# Shaping a minibinder against a bacterial PIN-family toxin

The target is a bacterial protein annotated as the putative toxin component of a toxin-antitoxin system, in the PIN family. Its site was a largely helical surface, with a hydrophobic patch bordered by polar and charged residues.

Target sequence: MNTAAAEKTPIIVLDTNVLVAGLCRREHSPSYRILKNIQTGRVPLALTQKLFLEYEAVLTRNRVLKLIDATSDEVQMILNALVVIARESEVHYLWRPNLRDESDNFVLETAVASGALIVTKNIRDFSSSELQFPELVISTPQQFGDLYL

Starting binder, 94 residues: DEEKKEKILEKVLEKLKKFVKNRGEPDPKAIRELKEALLEAAKHIKISDLFQFIAKQLKELKKKGLADDEDIRAIYLILFDVILEIREKRKKKQ

Predicted complex (target, then binder):
């Protein structure tokens, strides 16, 4: 039952900038489309504790709250919902991520732990990780939407 | 005000119980009615208080064997939908 749904759309991890862009809720944006399909249950989401804390840290900044037109309470409730609906994975690495942006390392860790496709607005942020993890798939929101939605 | 909020929460609880009652047979009407009750509640009750109320009720229903993890997940998908819709309606008014 759930395997048929999983085979139709892959489990994904969202780069933090895609989550922010989706919450900006520009009509028909690729990031919003993905967020909506996570909400309906069509797209399974991967999440780890470290990535959740990164999302929380970014989304509760005053300028981000203004950008996404959300209260701190609304952000916390969105994050609580994501934790409940997401597939949580424990990160067990024999190596250390070495991407420049620490938030990108949390995304990479989650993707490797969960076997998830990374959805990011900038594929180049993860280009070195493709050499380390040949099975890793990285897509922009537009590419993901075109392929699976 | 306080009396009104309690009445609204009682309606939300009624719809929540109706939603979990028929777990083996999805009921689109029950989903819609719960979403509508939650949207109405959000007009009068702080979102965090509303979610805490729902989380508490789901915990009690799970203890009684009246809801399982799939019901809880489905309810949180509806809560997520409610937040997205509240924000969408706010943006359209601007």
């Amino acid at each position: 039952m759930n395997t048929a749904a999983a085979e139709k759309t892959p489990i994904i991890v969202l780069d933090t900038n895609v989550l922010v862009a989706g919450l900006c809720r520009r009509e028909h944006s690729p990031s919003y489309r993905i967020l909506k399909n996570i909400q309906t249950g069509r797209v399974p989401l991967a999440l780890t504790q470290k990535l959740f804390l990164e999302y929380e840290a970014v989304l509760t900044r005053n300028r981000v709250l203004k950008l996404i037109d959300a209260t701190s309470d609304e952000v916390q409730m969105i994050l609580n919902a994501l934790v409940v609906i997401a597939r949580e994975s424990e990160v067990h690495y024999l190596w250390r991520p070495n991407l420049r942006d620490e938030s990108d390392n949390f995304v990479l860790e989650t993707a490797v732990a969960s076997g998830a496709l990374i959805v990011t607005k900038n594929i180049r942020d993860f280009s070195s990780s493709e050499l380390q993890f040949p099975e890793l798939v990285i897509s922009t929101p537009q590419q993901f939407g075109d392929l699976y939605l | 005000d306080e009396e009104k909020k309690e009445k609204i929460l009682e309606k939300v609880l009624e719809k929540l119980k109706k939603f979990v009652k028929n777990r083996g047979e999805p009921d689109p009407k029950a989903i819609r009615e719960l979403k509508e009750a939650l949207l109405e509640a959000a007009k009068h009750i702080k979102i965090s208080d509303l979610f805490q109320f729902i989380a508490k009720q789901l915990k009690e229903l799970k203890k009684k064997g009246l809801a399982d993890d799939e019901d809880i997940r489905a309810i949180y998908l509806i809560l997520f939908d409610v937040i997205l819709e509240i924000r969408e309606k706010r943006k359209k008014k601007q």

All structures and binding outcomes here were computed, and none was measured in an assay. Each step made one replacement in the template, meaning the best design up to that point. The starting binder faced the target with its helices 3 and 4.

## Helix 4 and a flanking loop

The first step, F80I, changed a binder residue whose ring lay against target L35, Q39, I78, A81, L82 and I85. When this replacement was introduced into the template, predicted binding was greatly weakened. No reliable bound arrangement emerged. Isoleucine is hydrophobic too, but it was probably too small and differently shaped to cover so broad a patch.

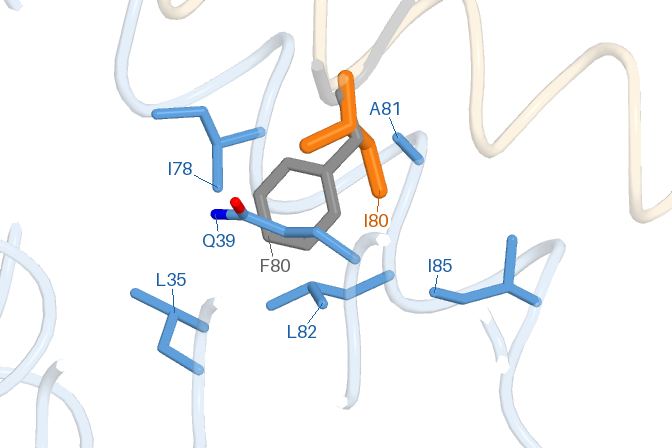
F80I, with the old side chain in gray, the new one in orange, and target L35, Q39, I78, A81, L82 and I85 in blue. These views use one predicted model apiece and draw its polar contacts as dashes; the text goes by what most predictions agree on, which may be fewer bonds.

R90Q replaced a binder arginine that hydrogen-bonded to the backbone of target D69 and formed a salt bridge with E74. Once assessed, the variant was predicted to fall far short of the template. Its placement on the target became uncertain. Glutamine is shorter and neutral, so this acidic edge likely needed arginine's charge, reach or both.

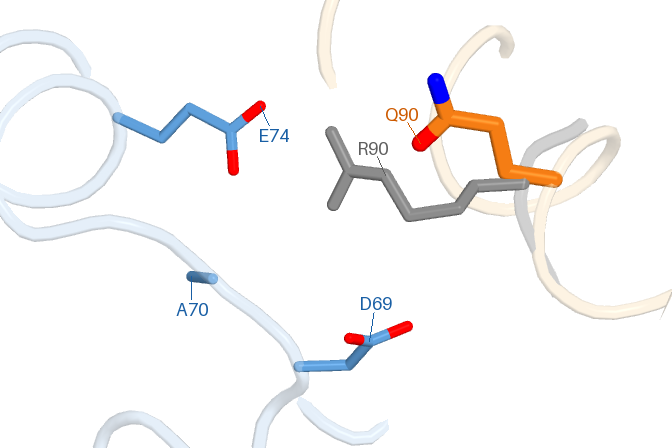
R90Q beside target D69, A70 and E74.

Y76F removed the hydroxyl from a binder ring that rested on target A81 and V84. Modelled binding after this replacement remained comparable, and the template was kept. Phenylalanine touched the same residues, while binder K46, I47 and S48 picked up contacts with target D73, E74 and M77, respectively. The hydroxyl seemed dispensable.

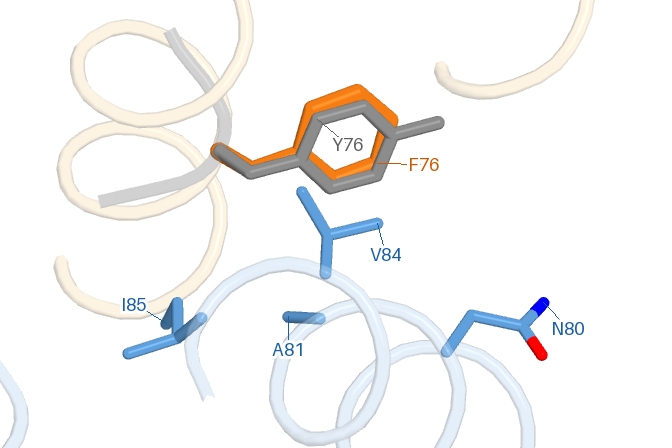
Y76F with target N80, A81, V84 and I85.

K46T shortened a binder loop residue that only grazed target D73. On this prediction, the replacement would make binding no different, so it was not retained. Threonine made no lasting contact with the target, suggesting that the lysine had contributed little despite its nearby opposite charge.

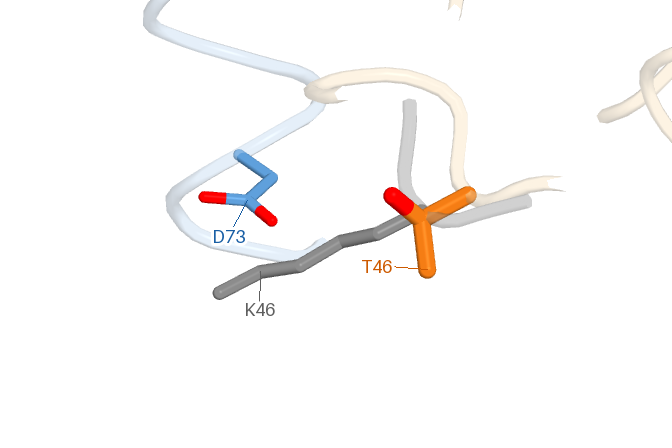
K46T near target D73.

L77P altered a binder leucine that leaned on target Q39 and I85 and hydrogen-bonded to Q39 through its backbone. The expected effect on affinity was detrimental. Proline kept the hydrogen bond but lost the packing. Binder R73 also let go of target I85, and F80 of target L35, although new contacts appeared elsewhere. Proline lacks the amide hydrogen that helps hold a helix together, so it may have distorted helix 4 as well as covering less surface.

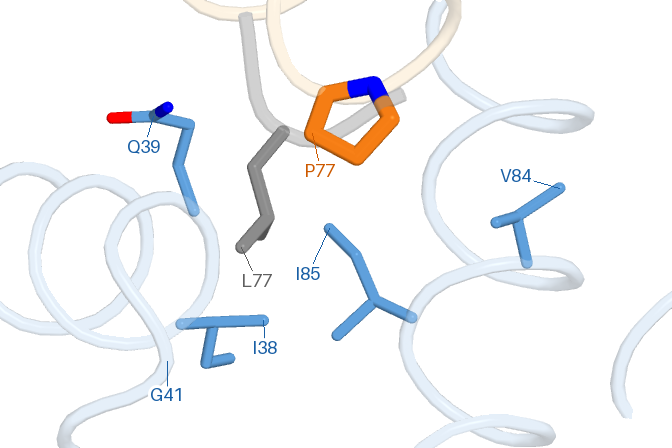
L77P among target I38, Q39, G41, V84 and I85.

Y76K put a lysine in place of the binder ring lying on target A81 and V84. This variant was predicted to bind far less strongly than the template. It could not be positioned with confidence. A flexible, charged chain was presumably a poor cover for nonpolar residues that had suited both tyrosine and phenylalanine.

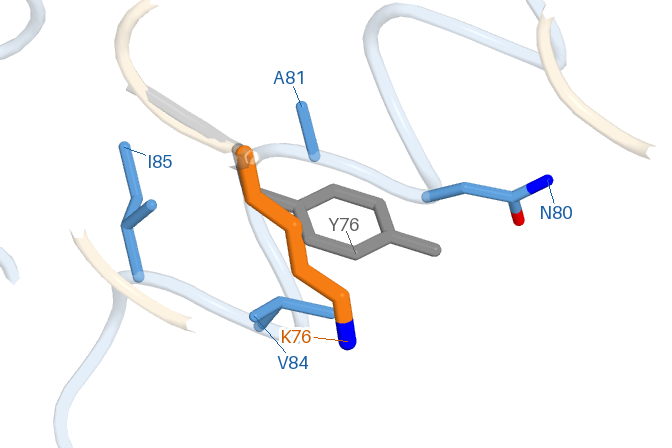
Y76K laid onto the earlier design's pose, with target N80, A81, V84 and I85.

R73F exchanged a binder arginine that both touched target I85 and hydrogen-bonded to its backbone. With this replacement in the template, computed binding was sharply weakened. No dependable complex was found. Phenylalanine's side chain cannot donate a hydrogen bond, and added hydrophobicity apparently did not make up for that.

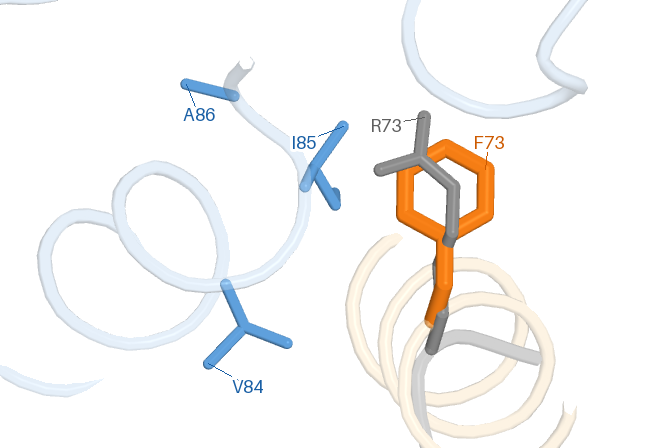
R73F beside target V84, I85 and A86.

## Helix 3 and the hydrophobic patch

F51V shrank a residue of binder helix 3 whose ring sat against target M77. In the computed assessment, the variant badly underperformed the template. Its binding mode was unresolved. Valine may have given up the ring's contact while offering no polar interaction in return, and its branching close to the backbone is unfavorable in helices.

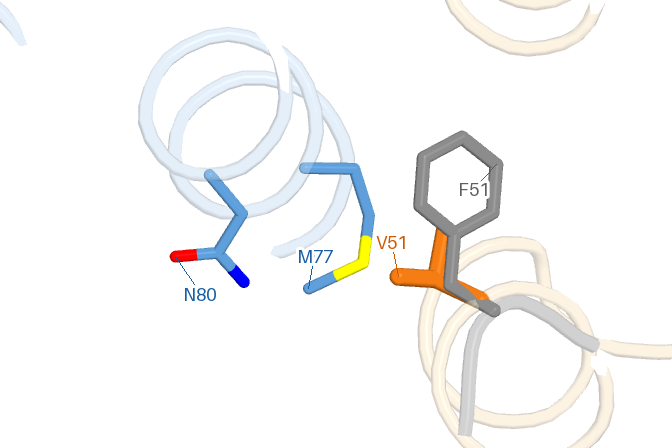
F51V laid onto the earlier design's pose, with target M77 and N80.

F80R placed an arginine where the binder's ring spanned the patch around target L35, I78, A81, L82 and I85. Predicted binding deteriorated severely, and again no trustworthy complex emerged. Burying a charge among these residues would be costly. Together with F80I, this suggested that the patch needed both nonpolar character and the breadth of a ring.

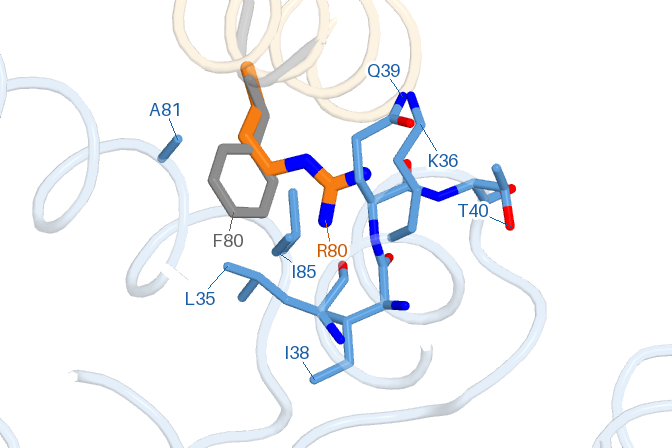
F80R laid onto the earlier design's pose, with target L35, K36, I38, Q39, T40, A81 and I85.

I47L moved a side-chain branch in a binder helix 3 residue that touched target M77. On this prediction, binding would be stronger, and the variant became the template. L47 hydrogen-bonded through its backbone to target D73, and binder K91 gained a hydrogen bond to the backbone of target R25, while F80 lost touch with target L35. Moving the branch away from the backbone may have let the helix settle more comfortably.

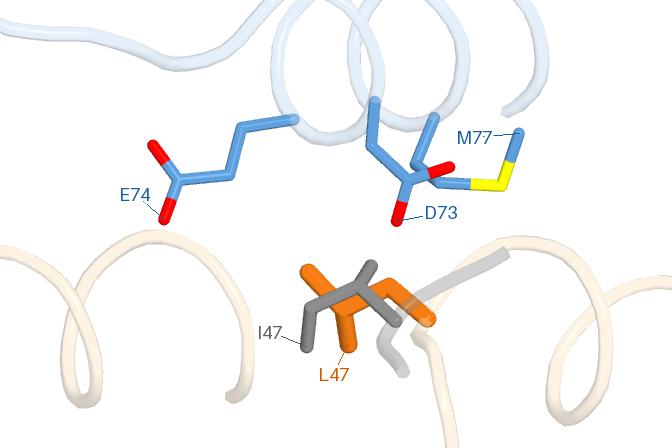
I47L with target D73, E74 and M77.

F51Y added a hydroxyl to the binder ring against target M77. Its predicted effect on affinity was unfavorable. Yet tyrosine kept that contact, touched target N80 and hydrogen-bonded to it, while binder L47 reached target M77 and R87 bonded to the backbone of target D69. These gains did not explain the decline.

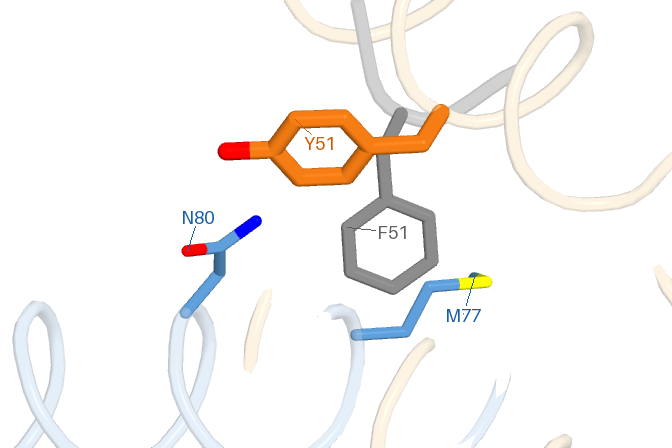
F51Y beside target M77 and N80.

Y76T substituted a small side chain for the binder ring on target A81 and V84. The variant was expected to bind less strongly than the template. Threonine still touched both residues, but amid other shifts binder L77 lost its packing against target Q39, and K91 its bond to target R25. With phenylalanine tolerated and lysine and threonine disfavored, a broad aromatic face seemed to be what mattered.

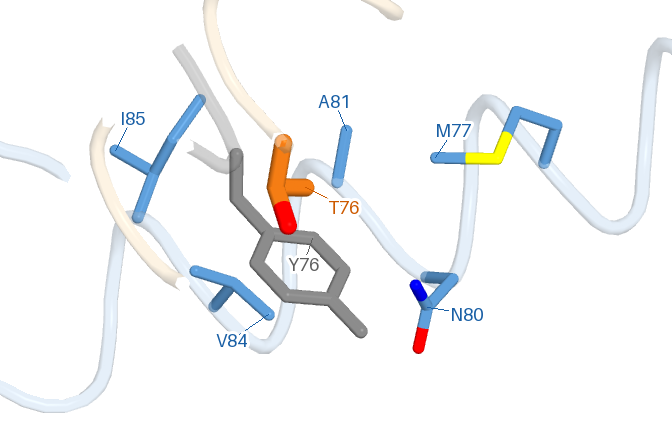
Y76T with target M77, N80, A81, V84 and I85.

## The rim of the site

I86S changed a binder helix 4 residue that merely brushed target E74. When it was introduced, predicted binding was weakened. Serine had no steady target contact. Some contacts formed elsewhere, but binder Y76 left target A81, D81 lost its salt bridge to target K36, and R87 lost its bond to the backbone of target L23. The isoleucine may have supported the binder's own helix, which serine would do less well.

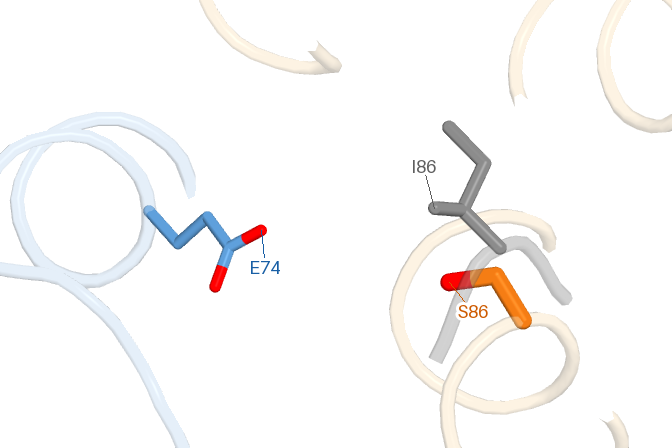
I86S near target E74.

F51D swapped the binder ring on target M77 for a short acidic side chain. The variant was predicted to outperform the template and took its place, carrying I47L along. Aspartate still touched M77 and hydrogen-bonded to target N80. Binder L47 gained contact with target M77, and R87 and E88 bonded to target D69 and Y32, respectively, while K91 lost its bond to target R25. Tyrosine had also reached N80, so that bond alone was no explanation. Perhaps aspartate made it without tyrosine's bulk, whereas valine could not make it at all.

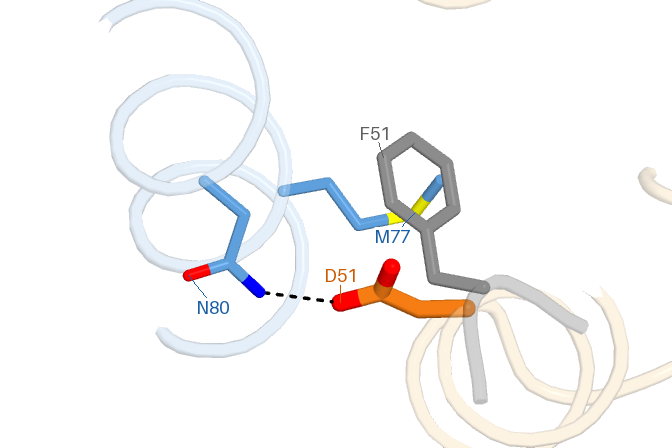
F51D beside target M77 and N80.

L84H replaced a binder leucine that rested against target Q39. Modelled binding deteriorated, and the replacement was dropped. Histidine lay against target Y32 instead. Binder L77 lost its hydrogen bond to Q39, and D81 lost contact with both Q39 and target K36. The more polar ring seemed to loosen the group of contacts around Q39.

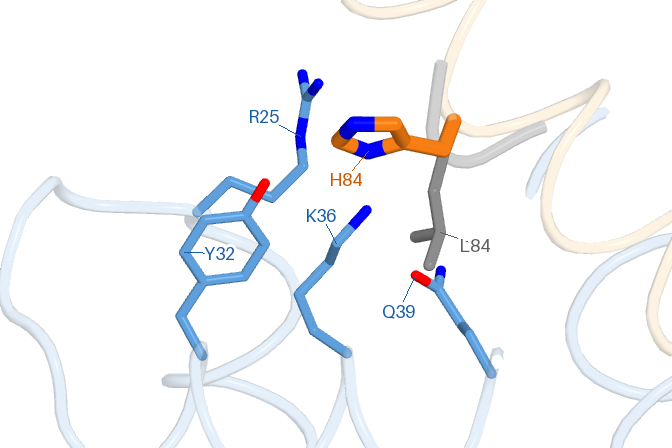
L84H among target R25, Y32, K36 and Q39.

L47Q made a polar residue of the binder leucine, which by then lay against target E74 and M77. On this prediction, binding would be about the same, so leucine stayed. Glutamine kept both contacts, with small gains and losses elsewhere. Like leucine and unlike isoleucine, it has no branch next to the backbone, so shape may have mattered more here than hydrophobicity.

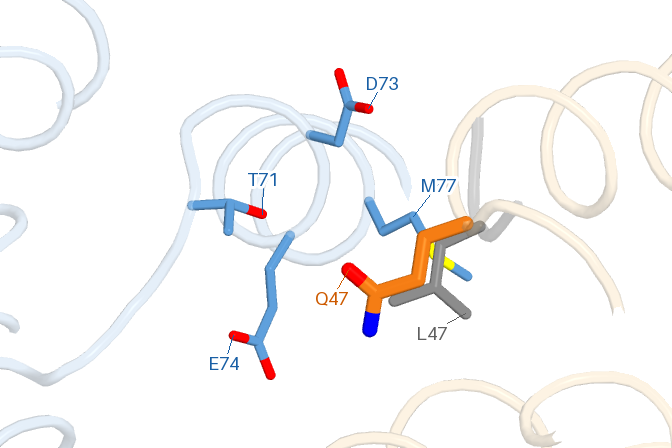
L47Q with target T71, D73, E74 and M77.

R87M replaced a binder arginine that hydrogen-bonded to the backbones of target L23, I68 and D69 and formed a salt bridge with E74. The expected effect on affinity was beneficial, and the replacement was kept. Methionine nestled against target R25, A70, E74 and I78. Binder F80 regained target L35 but left A81, L47 gained target D73, and L84 and E88 lost contact with target Q39 and Y32, respectively. A flexible nonpolar chain plausibly filled this space without the cost of stripping water from a charge.

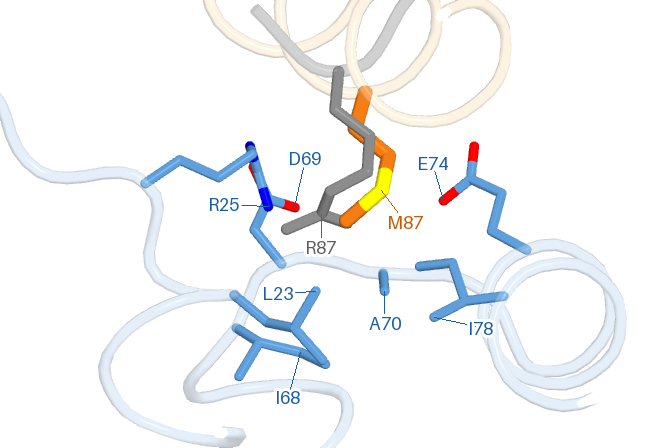
R87M among target L23, R25, I68, D69, A70, E74 and I78.

## The interface as a whole

The best design combined I47L, F51D and R87M. It was predicted to bind far better than the starting binder, with a confidently modelled interface.

Final binder: DEEKKEKILEKVLEKLKKFVKNRGEPDPKAIRELKEALLEAAKHIKLSDLDQFIAKQLKELKKKGLADDEDIRAIYLILFDVILEIMEKRKKKQ

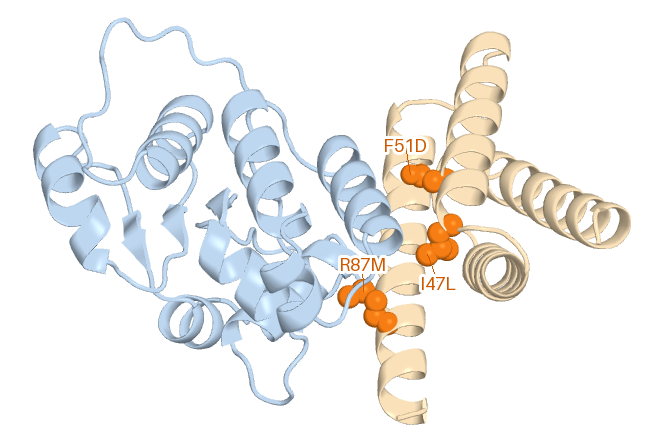
The final complex, with the target in pale blue, the binder in pale orange, and side chains that differ from the start as orange spheres.

The predictions favored a core of aromatic binder residues: F80 over target L35, I78, L82 and I85, and tyrosine or phenylalanine at 76 over target A81 and V84. They favored leucine at binder positions 77 and 84, near target Q39, and methionine at 87, reaching toward target I78.

At the edges, they favored binder R73 for the backbone of target I85 and R90 for acidic D69 and E74. Beside target M77, they preferred leucine or glutamine at binder position 47, and at 51 an aspartate able to reach target N80.

They disfavored smaller or positively charged side chains at binder positions 76 and 80, phenylalanine at 73, glutamine at 90, valine or tyrosine at 51, proline at 77 and histidine at 84. Serine at 86 was also disfavored, even though that position hardly met the target.